Engineer: The target is an archaeal protein adenylyltransferase, or possibly one domain of it, with this sequence: MIAAKIILLYEIPWWGAVLKAIEILRDHEQEIKRRFAVRRIGLFGSFVRGEETKESDIDILVEFEDPTFRNFMNLAFYLEDIFSRRVDLLTPEGISHRIRPYVEKEVVWAD

The starting design is an 83-residue minibinder: SERYARAVVAYLRSLEGAGDSLAAEIRSLRDDIRERFADDDSAPARRLRRTLDRLVAIDVDDLEEILDDLEEVAVLVAEVVAQ

Folding the sequences together gives this model.
Amino acid sequence: MIAAKIILLYEIPWWGAVLKAIEILRDHEQEIKRRFAVRRIGLFGSFVRGEETKESDIDILVEFEDPTFRNFMNLAFYLEDIFSRRVDLLTPEGISHRIRPYVEKEVVWAD
Amino acid sequence: SERYARAVVAYLRSLEGAGDSLAAEIRSLRDDIRERFADDDSAPARRLRRTLDRLVAIDVDDLEEILDDLEEVAVLVAEVVAQ
Repeated sequence: MIAAKIILLYEIPWWGAVLKAIEILRDHEQEIKRRFAVRRIGLFGSFVRGEETKESDIDILVEFEDPTFRNFMNLAFYLEDIFSRRVDLLTPEGISHRIRPYVEKEVVWAD
Repeated sequence: SERYARAVVAYLRSLEGAGDSLAAEIRSLRDDIRERFADDDSAPARRLRRTLDRLVAIDVDDLEEILDDLEEVAVLVAEVVAQ
């Protein structure tokens, strides 16, 4: 009984952080789309793979309807504020050729 | 601030795939930087404005032609915010 409960708790922690982060993103998605001209937004990288440390940046993939610098910058600041962590904001156009296959496989979209 | 300089660098990386919107994206960056440092009279800020003036050609069609100036913008923004 106790050992089984400990195993269940041990198995949840890393996935729970991912689910919490995606829930935060989903809760803000309509505001993000409206204020920053965003078409889609999602999570990827070490955070999604369960390899995240407390000091890791959150990797965010975003597709803009209107890719101005002000929209890009203000979104990055907004995300850092709601996550209370640094974010690494990336567009599909900015994905290096080397990491593109990995990002495409692992991204968790908020929609 | 350092956050602003990081945003400039990150945005410049996104320009690699900008295509038809390249000129408009460069103009949006230039205009924001001009506004943000309009009252800064430091040597790096004056140099930054001169570099931005070279990017005045809204009809820029080739990222390779302007890469040196864009890299210089990123360096100079970092210098201005560090002071």

Where does it sit?

Analyst: Its first two helices lie against the target's helical Phe69, Phe72, Met73 and Phe77, with the charged Arg70, Glu80, Asp81 and Arg86 nearby. All structures and binding effects here come from computation, not experiment.

Engineer: The first step is p.Arg6Glu. Binder Arg6 forms a salt bridge with target Glu80 and rests against the like-charged Arg86. How would the mutation change engagement?

Analyst: It weakens predicted engagement sharply. Glu6 pairs with Arg86 but loses Glu80, which probably now repels it.

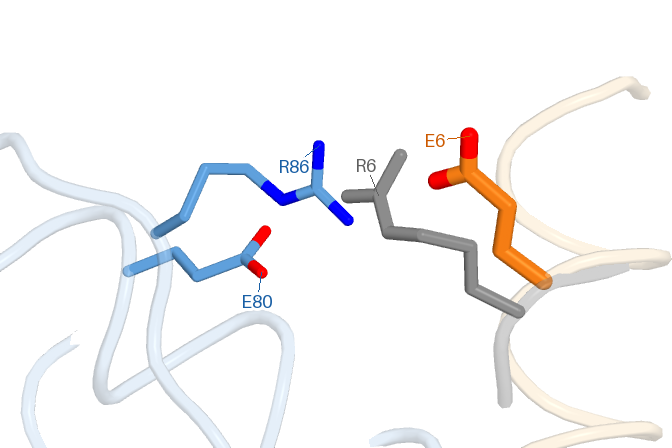
The p.Arg6Glu site with target Glu80 and Arg86, showing the old side chain in gray, the new in orange and target residues in blue. Here and below, any dashes link polar atoms that lie close in one sampled model; the description keeps to bonds found in a majority of the models.

Engineer: In helix 2, Ser28 touches target Thr68 and hydrogen-bonds to the Phe69 backbone. Is p.Ser28Asp a stronger binder?

Analyst: No, it is predicted to be far weaker, with no reliable placement on the target. Aspartate's side chain cannot donate a hydrogen bond, which may matter this close to the backbone.

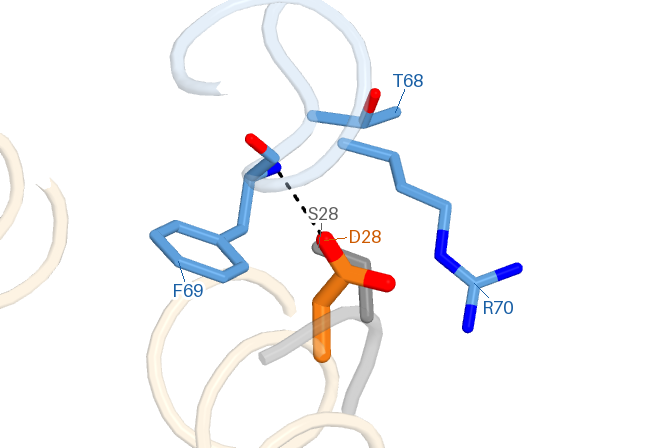
The p.Ser28Asp site with target Thr68, Phe69 and Arg70.

Engineer: Ala23, also in helix 2, has no lasting target contact. Should I prioritize p.Ala23Pro?

Analyst: Yes, predicted binding rises, and this becomes the working design. Pro23 makes no lasting contact either, so the interface doesn't explain the gain. Proline might steady the start of the helix.

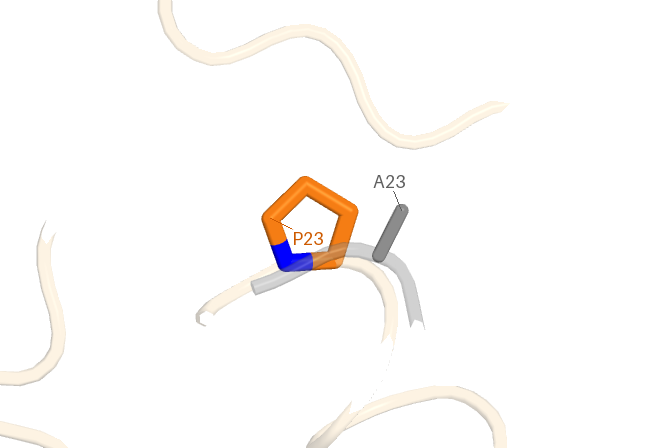
The p.Ala23Pro site, with no target residue near enough to draw.

Engineer: Arg3 in helix 1 lies against target Phe77 and pairs with Asp81. Does p.Arg3Glu hold the target more firmly?

Analyst: No, less firmly in the model. Glu3 keeps Phe77 but loses the salt bridge, and a negative charge probably suits this acidic patch poorly.

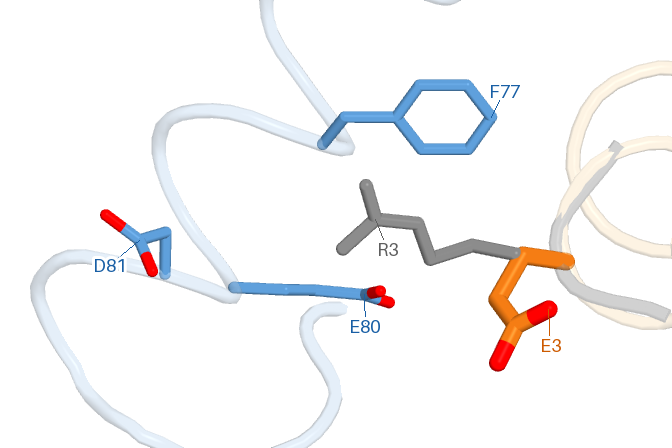
The p.Arg3Glu site with target Phe77, Glu80 and Asp81.

Engineer: Ala7, one turn along, nestles against target Phe69, Met73 and Phe77. What would p.Ala7His do to engagement?

Analyst: Predicted engagement is about unchanged, so Ala7 stays. His7 touches Met73 and Ala76 and hydrogen-bonds to Glu80. Neighboring contacts reshuffle, with binder Tyr11 losing its bond to the target's Pro67 backbone, so gains and losses may cancel.

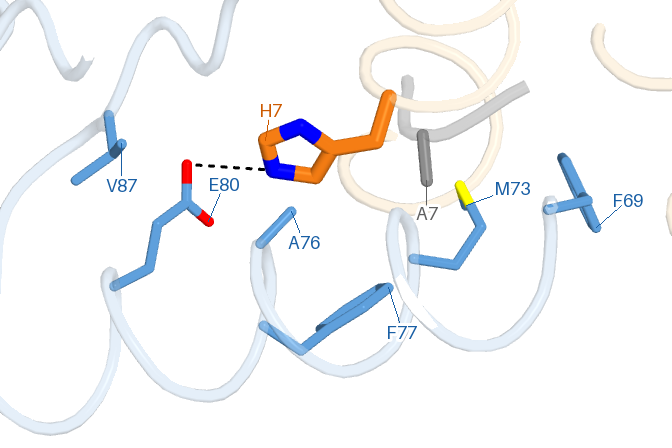
The p.Ala7His site with target Phe69, Met73, Ala76, Phe77 and Glu80.

Engineer: Leu29 in helix 2 presses on target Phe69. Does p.Leu29Lys make a stronger binder?

Analyst: No, a much weaker one by prediction, and its position on the target is uncertain. A charged group is probably a poor replacement for leucine's hydrophobic surface against that ring.

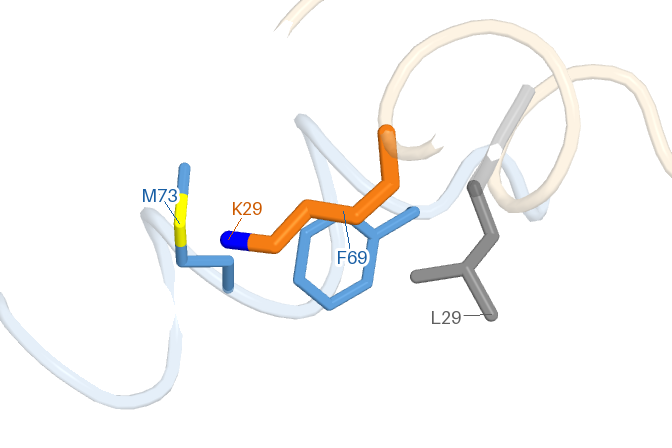
The p.Leu29Lys variant overlaid on the earlier pose, with target Phe69 and Met73.

Engineer: Glu16 in helix 1 only grazes target Glu93 and Gly94. Is p.Glu16Ala worth prioritizing?

Analyst: Not particularly: computed binding is about the same, and Glu16 stays. Ala16 still brushes Glu93, suggesting this edge position contributes little.

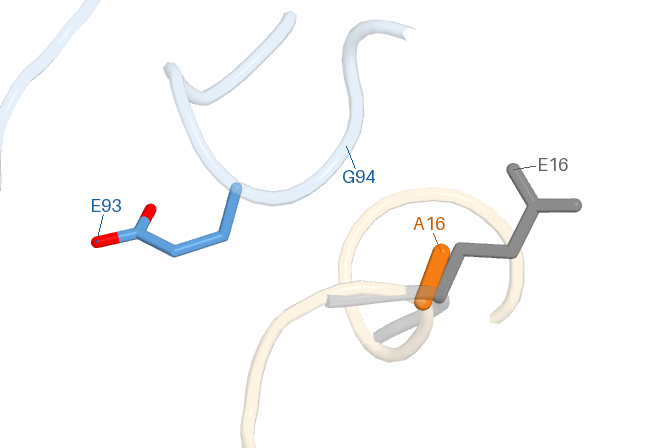
The p.Glu16Ala site with target Glu93 and Gly94.

Engineer: Nearby, binder Ala18 just reaches target Glu93. I'm curious whether p.Ala18Ile gives a firmer hold.

Analyst: No, the predicted hold is looser. Ile18 has no consistent target contact, and losing so faint a touch hardly explains the drop.

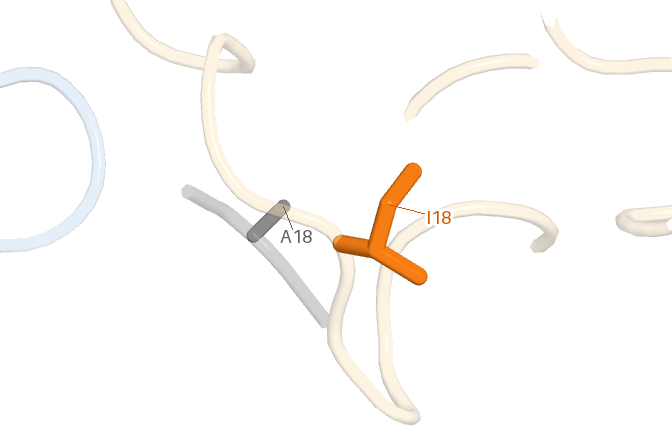
The p.Ala18Ile site, with the old binder overlaid on the new pose and no target residue near enough to draw.

Engineer: Tyr11 in helix 1 contacts target Thr68, Phe69 and Phe72 and hydrogen-bonds to the backbone of Pro67 and Phe69. How would p.Tyr11His affect engagement?

Analyst: It weakens modelled engagement. His11 keeps both phenylalanines but loses Thr68 and both hydrogen bonds, probably because it lacks the reach of tyrosine's hydroxyl.

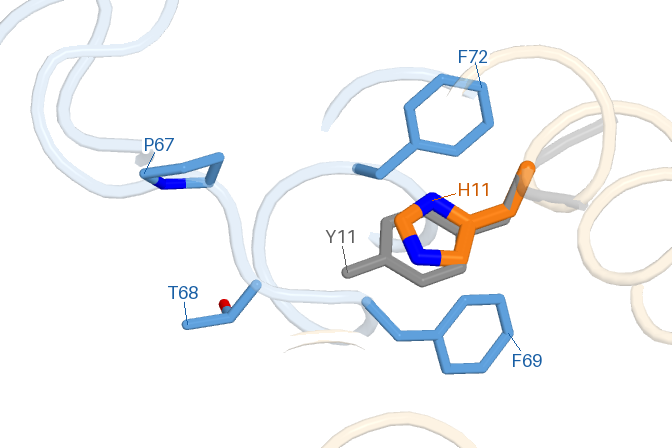
The p.Tyr11His site with target Pro67, Thr68, Phe69 and Phe72.

Engineer: Tyr4, on the same helix, rests on target Phe69 and Met73. Is p.Tyr4Met stronger than the working design?

Analyst: No, it is expected to be far weaker, and no dependable pose emerges. Methionine is hydrophobic but flexible, so this patch may need a broad, rigid ring.

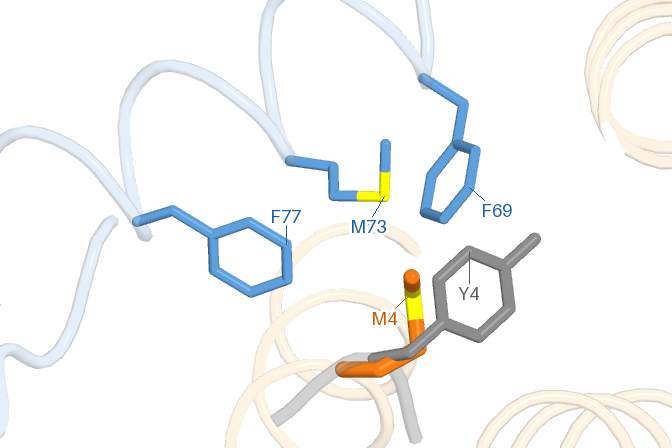
The p.Tyr4Met site with target Phe69, Met73 and Phe77.

Engineer: Ala10 in helix 1 touches target Phe72. Should p.Ala10Val be a priority?

Analyst: No, predicted binding falls steeply. Val10 still meets Phe72, as binder Ser14 now does, and binder Arg6 gains target Asp57 and the Val87 backbone. But binder Tyr11 and Glu25 lose their links to target Pro67. Valine branches close to the backbone, which may strain or shift the helix.

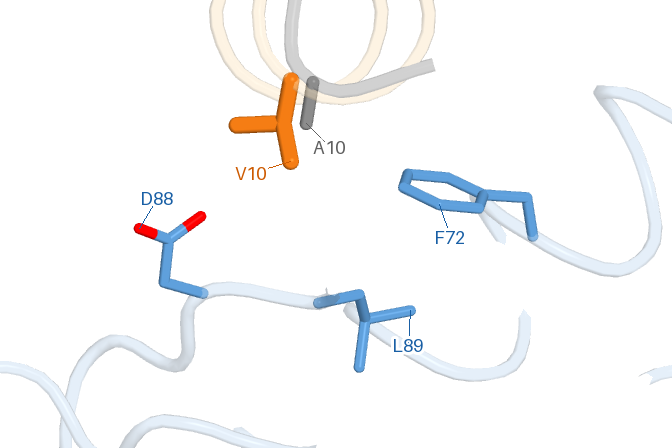
The p.Ala10Val site with target Phe72, Asp88 and Leu89.

Engineer: Back at Leu29, against target Phe69, would p.Leu29Gly grip more firmly?

Analyst: No, far less firmly in the prediction. Gly29 scarcely reaches the ring. Binder Tyr4 and Ala7 lose it too, and Tyr11 loses its Pro67 bond, despite new contacts from binder Val8 and Ile33. Together with the lysine result, this suggests a need for hydrophobic bulk.

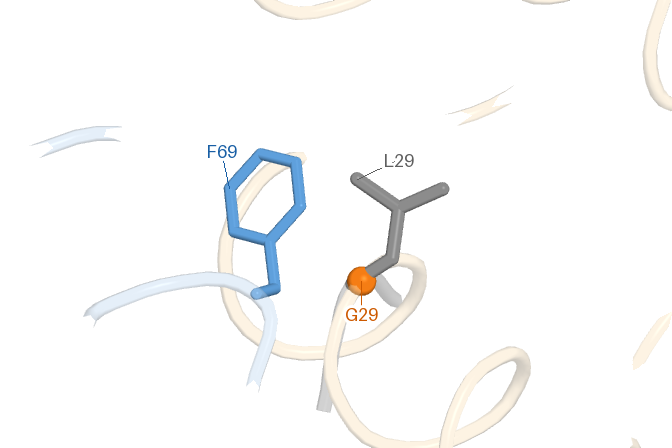
The p.Leu29Gly site with target Phe69.

Engineer: And p.Tyr11Asn, replacing the tyrosine that links the target's Pro67 backbone to Phe69 and Phe72? What happens to engagement?

Analyst: Predicted engagement weakens greatly, leaving no trustworthy pose. Asparagine lacks both the reach and the ring, which may be why it fares worse than histidine.

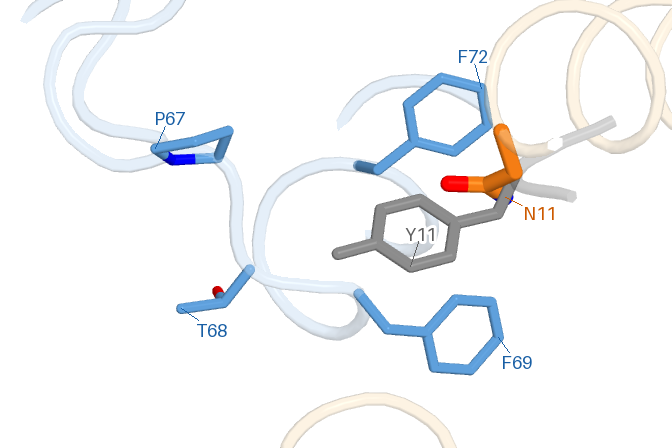
The p.Tyr11Asn variant overlaid on the earlier pose, with target Pro67, Thr68, Phe69 and Phe72.

Engineer: Asp32 in helix 2 touches target Phe69 and forms a salt bridge with Arg70. Is p.Asp32Leu a stronger binder?

Analyst: No, it is computed to be much weaker, and the model cannot place it with confidence. Leucine might suit Phe69, but it cannot pair with Arg70, probably the more important partner.

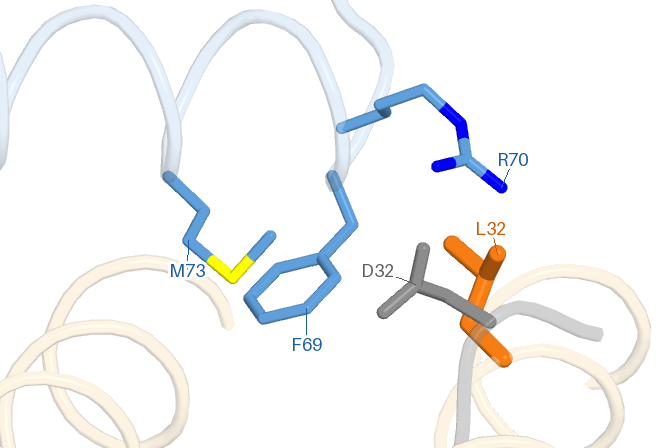
The p.Asp32Leu site with target Phe69, Arg70 and Met73.

Engineer: Returning to Arg6, which pairs with target Glu80 and leans on Arg86, should I prioritize p.Arg6Trp?

Analyst: No, predicted binding falls. Trp6 only skims Arg86, though binder Arg3 gains a hydrogen bond to the target's Phe77 backbone. Both replacements lose the Glu80 salt bridge, and tryptophan may cost less because it adds no negative charge.

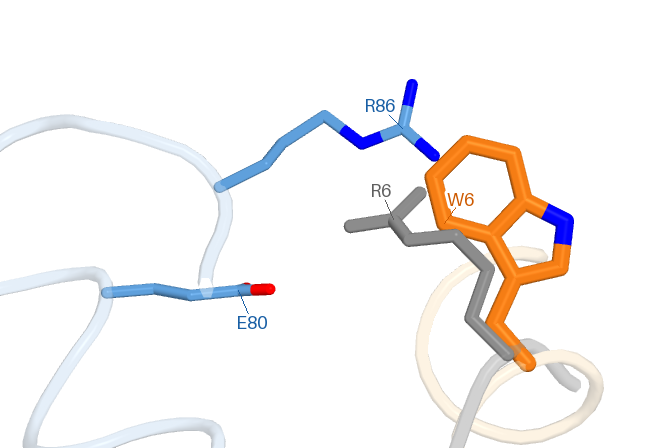
The p.Arg6Trp site with target Glu80 and Arg86.

Engineer: At Ala10 again, beside target Phe72, does p.Ala10Leu leave the target more firmly bound?

Analyst: Yes, more firmly by prediction, and it joins the working design. Leu10 lies against Phe72, and binder Arg6 gains a salt bridge to target Asp57 and a hydrogen bond to the Val87 backbone. Valine brought those gains too, so they cannot be the whole explanation. Leucine preserves the Pro67 contacts, perhaps because it branches farther out and suits a helix better.

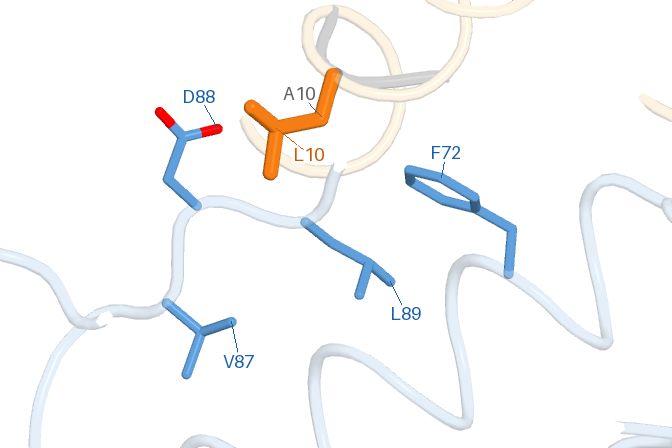
The p.Ala10Leu site with target Phe72, Val87, Asp88 and Leu89.

Engineer: Which design comes out best overall?

Analyst: The one carrying p.Ala23Pro and p.Ala10Leu, predicted to bind far better than the start, with a confidently modelled interface: SERYARAVVLYLRSLEGAGDSLPAEIRSLRDDIRERFADDDSAPARRLRRTLDRLVAIDVDDLEEILDDLEEVAVLVAEVVAQ

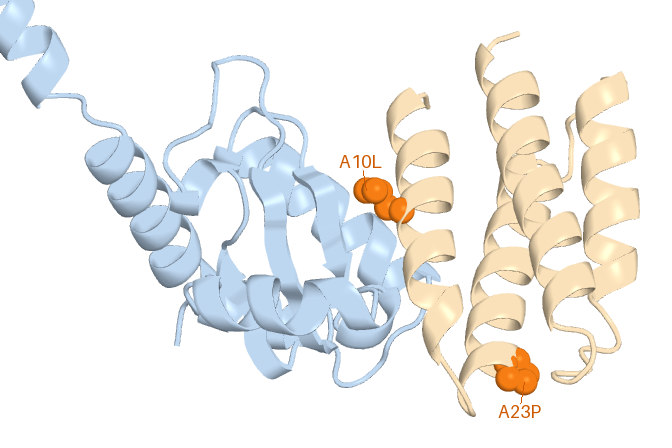
The final complex, with the target in pale blue, the binder in pale orange and side chains that differ from the start as orange spheres.

Engineer: So what does this target want from a binder?

Analyst: The predictions favor enclosing target Phe69 with binder Tyr4, Tyr11 and Leu29, with Tyr11 and the small Ser28 also bonding to the target backbone. They favor leucine at binder position 10 against Phe72, and proline at 23, away from the interface. Around that core they favor complementary charges: binder Arg3 and Arg6 facing the target's acidic residues, and Asp32 facing its Arg70.

Binder positions 7 and 16 tolerate the replacements tried. The predictions argue against removing those salt bridges, replacing either tyrosine with something smaller, putting charge at 28 or 29, stripping the side chain from 29, and using valine at 10 or isoleucine at 18.